Interviewer: The target is a bacterial sensory transduction regulator from Megamonas, possibly just one domain of it.

Target sequence: MNLKADSFKQYLAEKGITYFRVEEIKNEIVEDNNAQTNNNNGRVTFHTYVKVFGQKLPAVVVIDDSIYTVVRVQVIPDVSFIKNKDEFVRCVNEMNITYKAIKYYLGMDDALYLDMYIPGSKNELDGDLVIELLSAINSHLEQEYPNWMKLLWS

Starting minibinder: GLSKKQRRDIKKARRDLVDFIDNVSDDISLEDMQQTLLDFIDLFYGILGTQAKADELRDGIRKKVKSKDDVYRLMLRLAVYIQLVIEHGGNRIN

This is the structural model for those sequences.
């Protein structure tokens, strides 16, 4: 487990926060003929939900040893079935212009994601900031989720 | 706006969809679960009088939606949209 993930785990324990499920990708050194390659990067994912209109949207805090930590919410799990994707792409672009601290995108799995990035130290993570960003994402989606549902179903 | 009959019928459709979601067996086949979603789509858009939209969604879902988990998640999203239609008549929320 990397030092940022240890920091966040300690923060959760100190605050008595129990609603994250932790997943670790343990470092596994695969020897090959070229150079030492780590097929696992010590990444730790903290899984929770953001509740919006009675829906539990999957959310994850992705922590590795880089200077970035990612807060990600899966807003829509699959948009591949809709015919009018051009309007979705246009709306994604408009949201990214309007909300400078967030990134909406269609993933390769045809899901609609919302990411926020936290730059900082490789060794520690501001747990209060992570919780504040999850709350900010919730407030944002309370405003915009109806519009995403209208695009999906109308 | 929705007529009184449309609103009543849509409320029943939502209840039936939510009841299905809450009680669906893990043993259901992908094909049966997908057909159930398509039946609810036909019902809902039939009540609204916009059957062309249901036909479009049917084609996309049959071609693209390949797992029971994805069907389940679409049913949840459909239930949210139906509730928004009940509350706002299908108008844009903003």

Designer: Every structure and binding outcome here is a model's prediction, not an experimental measurement.

Interviewer: The first trial is Arg92Phe, in a loop near the binder's C-terminus. How does it fare?

Designer: It comes out ahead in the prediction. Arginine only grazes the target's Lys150, whereas phenylalanine rests against both Lys150 and Pro146. The ring probably suits their hydrocarbon portions, and a positive charge near the lysine is gone. This variant becomes the template, the running best on which each new replacement is made and judged.

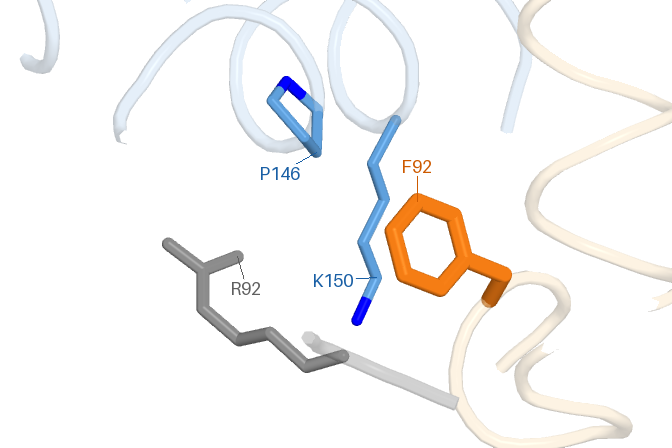
Arg92Phe is shown with the old binder laid onto the new pose, the old side chain gray, the new one orange, and target residues Pro146 and Lys150 blue. The close-ups each come from a single predicted structure, whose polar contacts are dashed; the text goes by what most predictions agree on, which may be fewer bonds.

Interviewer: What about Leu84Glu, in the binder's fourth helix?

Designer: Predicted affinity is far lower, so leucine stays. Both side chains touch the target's Pro146, but glutamate brings a charge to a nonpolar spot. It likely pays for shedding water without finding a compensating partner.

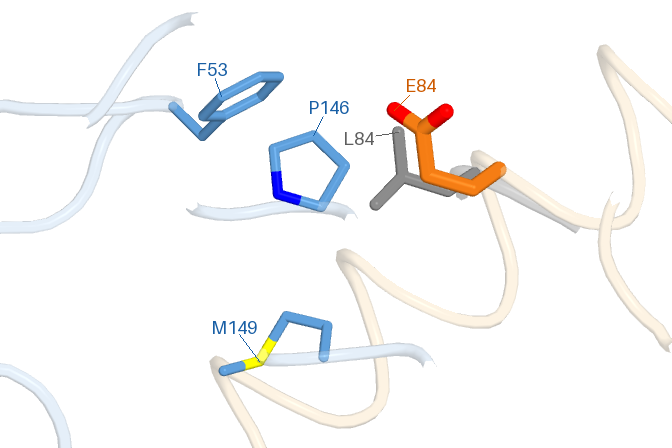
Leu84Glu is shown with target residues Phe53, Pro146 and Met149.

Interviewer: And Leu84Ile at the same position?

Designer: That comes out behind the template in the prediction. Isoleucine keeps the contact with the target's Pro146 and adds Met149, so its contacts don't explain the loss. It branches close to the backbone, which may suit this helix less well than leucine's shape.

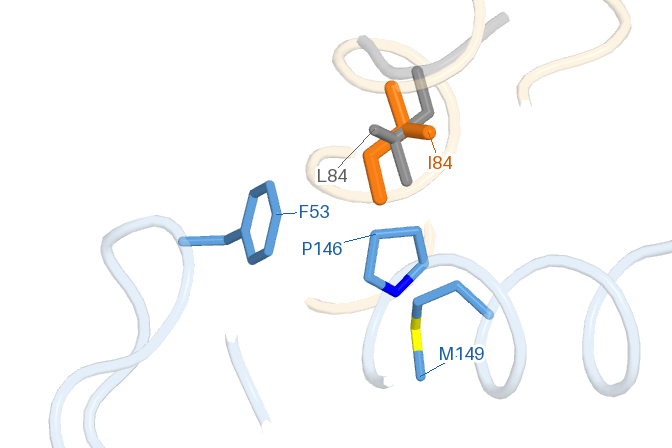
Leu84Ile appears beside the target's Phe53, Pro146 and Met149.

Interviewer: Back in the loop, what does Phe92Ser do?

Designer: It lowers predicted affinity, and phenylalanine is kept. The small, polar serine finds no lasting partner, giving up the ring's contacts with target Pro146 and Lys150. Since serine is also uncharged, this suggests that the ring contributes something of its own beyond removing arginine's charge.

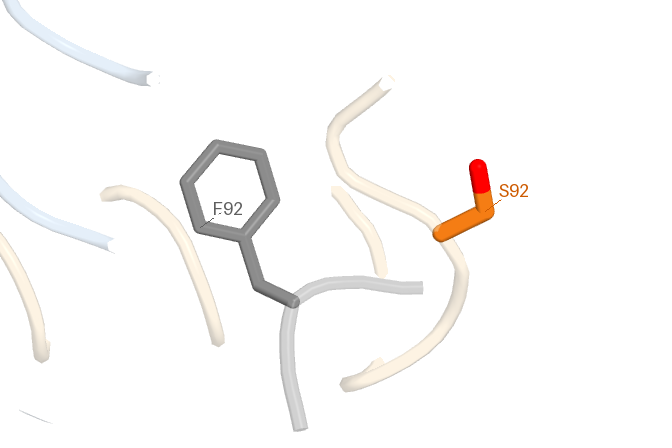
Phe92Ser is shown with the old binder laid onto the new pose and no target residue near enough to draw.

Interviewer: How does Gly60Ile, in the third helix, compare?

Designer: It falls behind in the prediction and is dropped. Isoleucine leans on the target's Phe81, which glycine hardly reaches. However, binder Leu57 loses that same ring, and binder Arg73 loses its hydrogen bond to target Gln74. The added bulk may simply displace a neighbour.

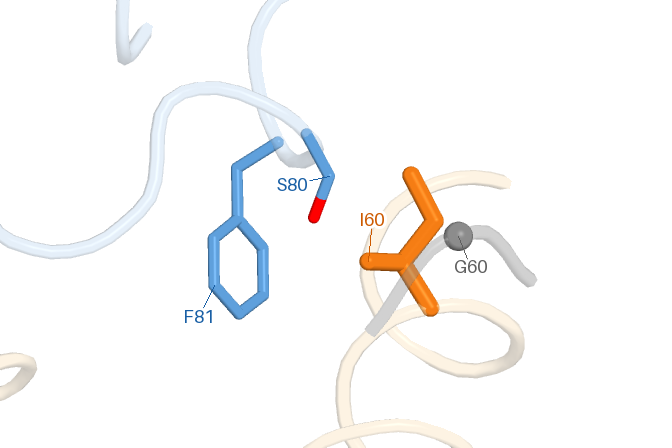
Gly60Ile is shown with the target's Ser80 and Phe81.

Interviewer: What happens with Leu57Phe, in the same helix?

Designer: Predicted affinity is about the same, so the template keeps leucine. Either side chain lies against target Phe81 and Trp153. The position seems to accept both hydrophobic shapes, with no evident reward for an aromatic ring.

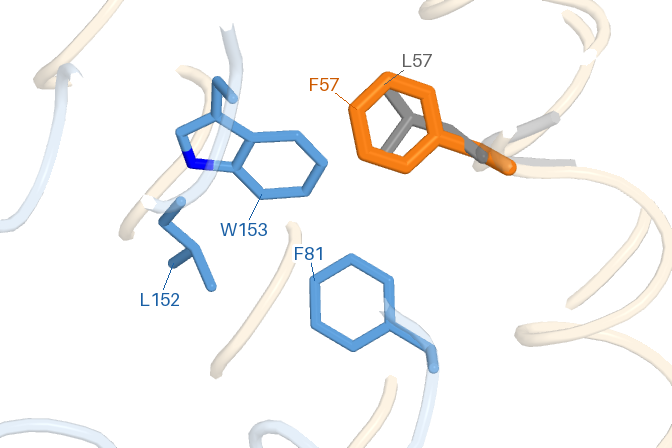
Leu57Phe appears with target residues Phe81, Leu152 and Trp153.

Interviewer: And Thr50Arg, in the loop before that helix?

Designer: Predicted affinity is higher, and Arg50 joins Phe92 in the template. Threonine has no consistent contact with the target, while the longer arginine just brushes its Ser154. That polar end of the target chain may suit arginine, but so light a touch doesn't fully explain the gain.

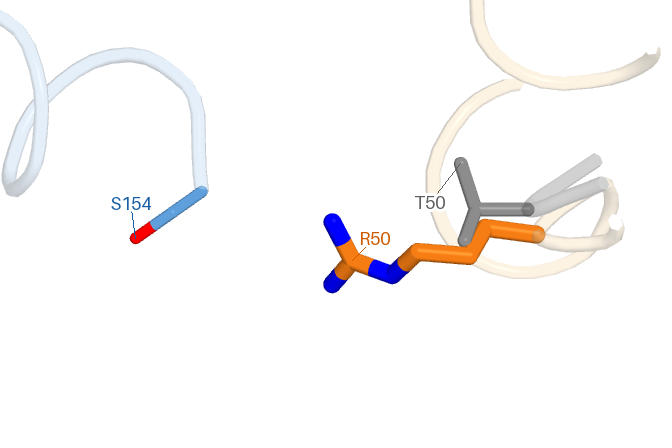
Thr50Arg is shown with the target's Ser154.

Interviewer: What if that position changes again, with Arg50Pro?

Designer: The variant comes out behind in the prediction, so arginine remains. Proline gives up the light touch on target Ser154 and makes no stable contact in its place. It also restricts the backbone, which might disfavor the loop's shape.

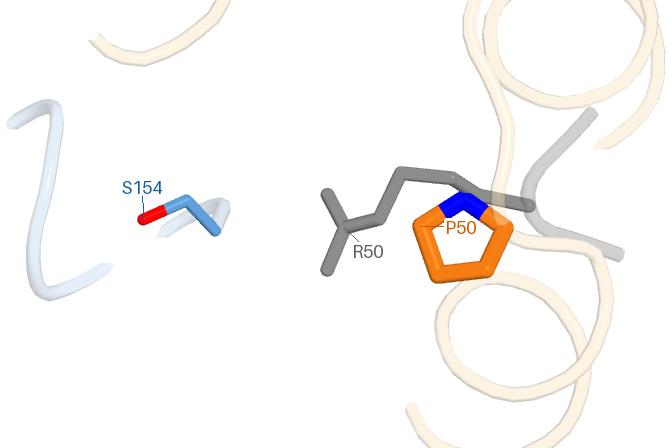
Arg50Pro is pictured with target residue Ser154.

Interviewer: How does Leu84Ile behave now that the template carries Arg50?

Designer: It lands far behind in the prediction. Leucine here touches target Pro146 and Met149, and isoleucine reaches Phe53 as well. Elsewhere, binder Arg77 trades a hydrogen bond to the backbone of target Val75 for one to target Gln55. The altered branching may shift how the helix sits, though the contacts don't account for so large a drop. Leucine is retained.

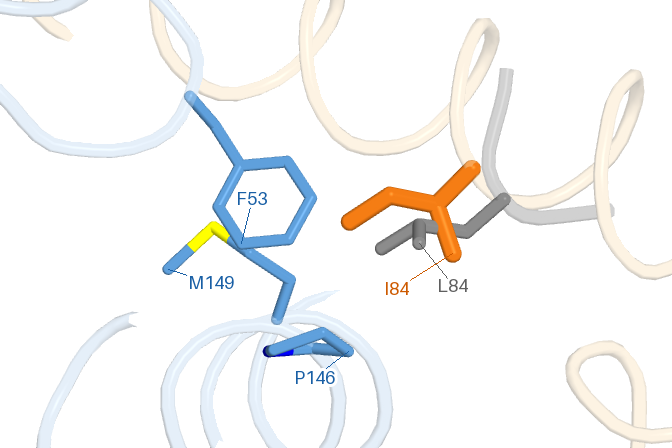
Leu84Ile is drawn with the target's Phe53, Pro146 and Met149.

Interviewer: What does Ile61Tyr do in the third helix?

Designer: Predicted affinity is much lower, and the template is unchanged. Isoleucine sits against the target's Phe81. With tyrosine, the binder cannot be placed reliably, so there are no new contacts to interpret. A larger ring with a polar tip may not fit there.

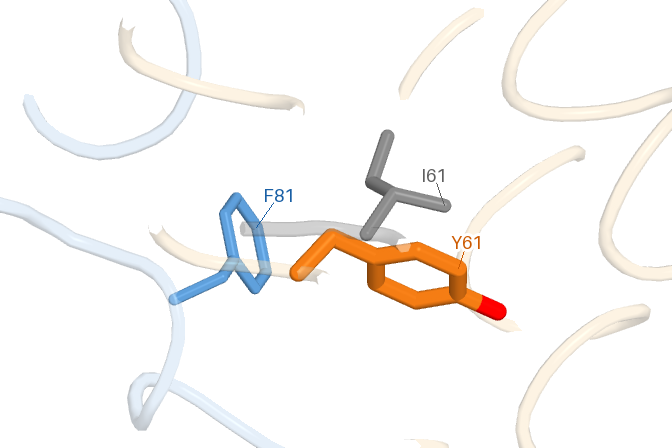
Ile61Tyr is shown with target residue Phe81.

Interviewer: And Gly60Ile on the present template?

Designer: This time it is roughly level in the prediction, and glycine stays. Again isoleucine gains target Phe81 while binder Leu57 loses it. Both trials suggest an exchange of contacts with no net benefit, whose cost depends on the rest of the binder.

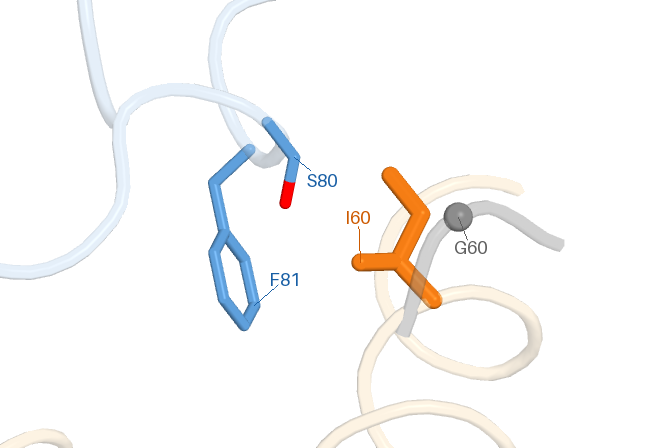
Gly60Ile appears alongside target residues Ser80 and Phe81.

Interviewer: In the fourth helix, how does Leu78Tyr fare?

Designer: It comes out behind in the prediction and is set aside. Both residues touch the target's Trp153, but with tyrosine the backbone of binder Arg77 loses its hydrogen bond to that tryptophan. The bigger side chain gains no new partner and may disturb the local fit.

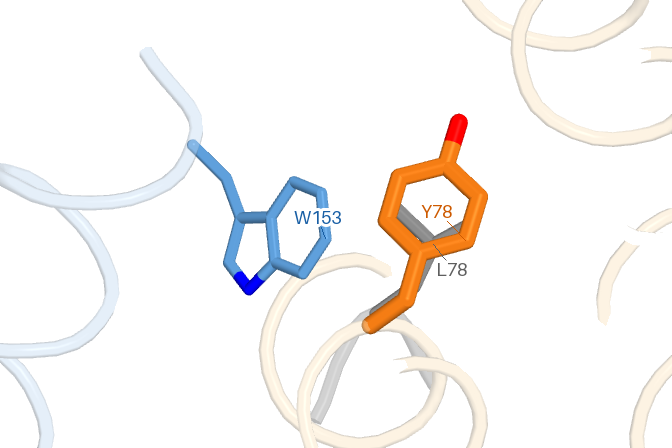
Leu78Tyr is shown with the target's Trp153.

Interviewer: What about Tyr81Trp, a turn further along?

Designer: Predicted affinity is lower, so tyrosine is kept. Tyrosine meets target Lys150, Trp153 and Ser154, and tryptophan exchanges Ser154 for Met149. The target's Lys150 also loses its contact with binder Phe92 and its hydrogen bond to the backbone of binder Asn91. The wider ring may be nudging that loop away.

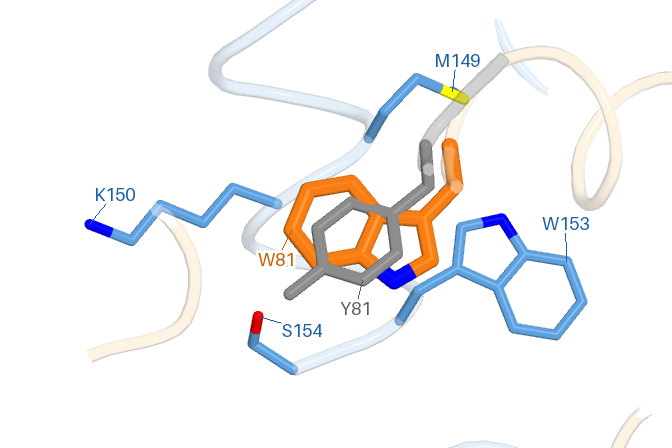
Tyr81Trp is drawn with target residues Met149, Lys150, Trp153 and Ser154.

Interviewer: And Arg77Ser, also in the fourth helix?

Designer: It comes out far ahead in the prediction, and Ser77 enters the template. Arginine touches target Pro77, Met149 and Trp153, and hydrogen-bonds to Tyr145, to the backbone of Val75 and, through its own backbone, to Trp153. Serine just touches Met149 and hydrogen-bonds to Trp153.

Interviewer: Why would giving up those contacts help?

Designer: Other binder residues gain partners on the target: Ile41 meets Trp153, Val65 regains Phe81, and Arg73 reaches Pro58. A plausible reading is that a long, charged side chain is costly in this largely nonpolar spot, while a small one lets the surrounding surfaces settle together.

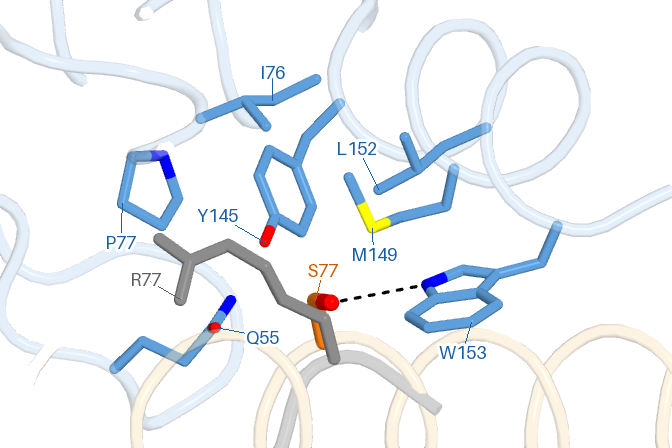
Arg77Ser is shown among the target's Gln55, Ile76, Pro77, Tyr145, Met149, Leu152 and Trp153.

Interviewer: Next door, what does Leu76Phe change?

Designer: Predicted affinity is essentially unchanged, and leucine stays. Both side chains lie against target Gln55, and phenylalanine also reaches Gly54. That extra touch apparently adds little.

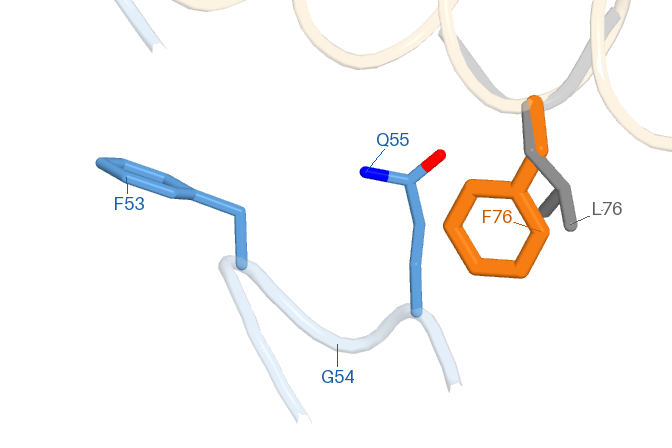
Leu76Phe appears with target residues Phe53, Gly54 and Gln55.

Interviewer: How about Val80Pro, in the same helix?

Designer: It falls far behind in the prediction, so valine remains. Valine contacts target Phe53, Gln55 and Tyr145, and proline loses Phe53. Hydrogen bonds also disappear between binder Arg73 and the backbone of target Gln74, and between the backbone of binder Asn91 and target Lys150. Proline lacks the amide hydrogen a helix relies on, so it probably distorts this one.

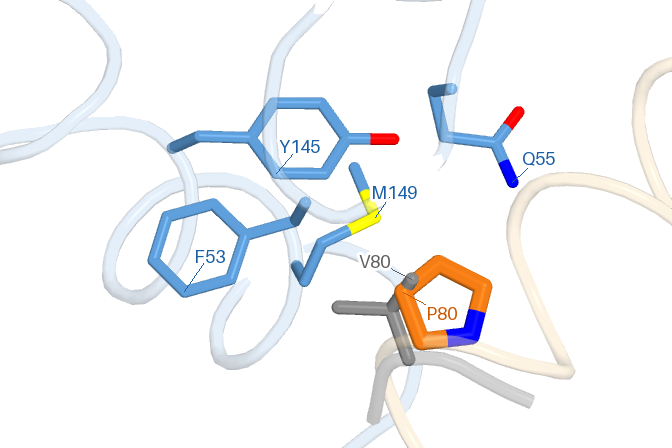
Val80Pro is shown with the target's Phe53, Gln55, Tyr145 and Met149.

Interviewer: Which design ranks best overall?

Designer: The one carrying Thr50Arg+Arg77Ser+Arg92Phe. Its predicted affinity is far higher than the starting design's, and its interface is modelled with confidence.

Its sequence: GLSKKQRRDIKKARRDLVDFIDNVSDDISLEDMQQTLLDFIDLFYGILGRQAKADELRDGIRKKVKSKDDVYRLMLSLAVYIQLVIEHGGNFIN

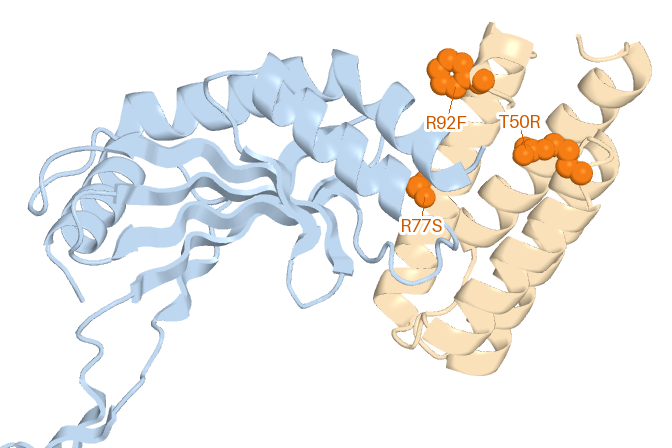
The whole final complex is shown with the target pale blue, the binder pale orange, and the side chains of Thr50Arg+Arg77Ser+Arg92Phe as orange spheres.

Interviewer: So what does this target want from a binder?

Designer: The predictions favor hydrophobic cover for the target's Phe81 and Trp153. Binder Leu57 and Leu74 touch both, Ile61 and Val65 meet Phe81, and Ile41, Leu78 and Tyr81 meet Trp153. Around them, binder Tyr45, Lys53 and Arg73 hydrogen-bond to the target's backbone.

On the binder, they favor a small, polar serine at 77, an aromatic ring at 92 against target Pro146 and Lys150, and arginine at 50. Valine at 80 and leucine at 84 are preferred to the alternatives tried, while 57 and 76 accept leucine or phenylalanine.

They disfavor charge or branching near the backbone at 84, proline at 50 or 80, and larger aromatics at 61, 78 or 81. Isoleucine at 60 brings no benefit, so added contact alone is a poor reason to add bulk.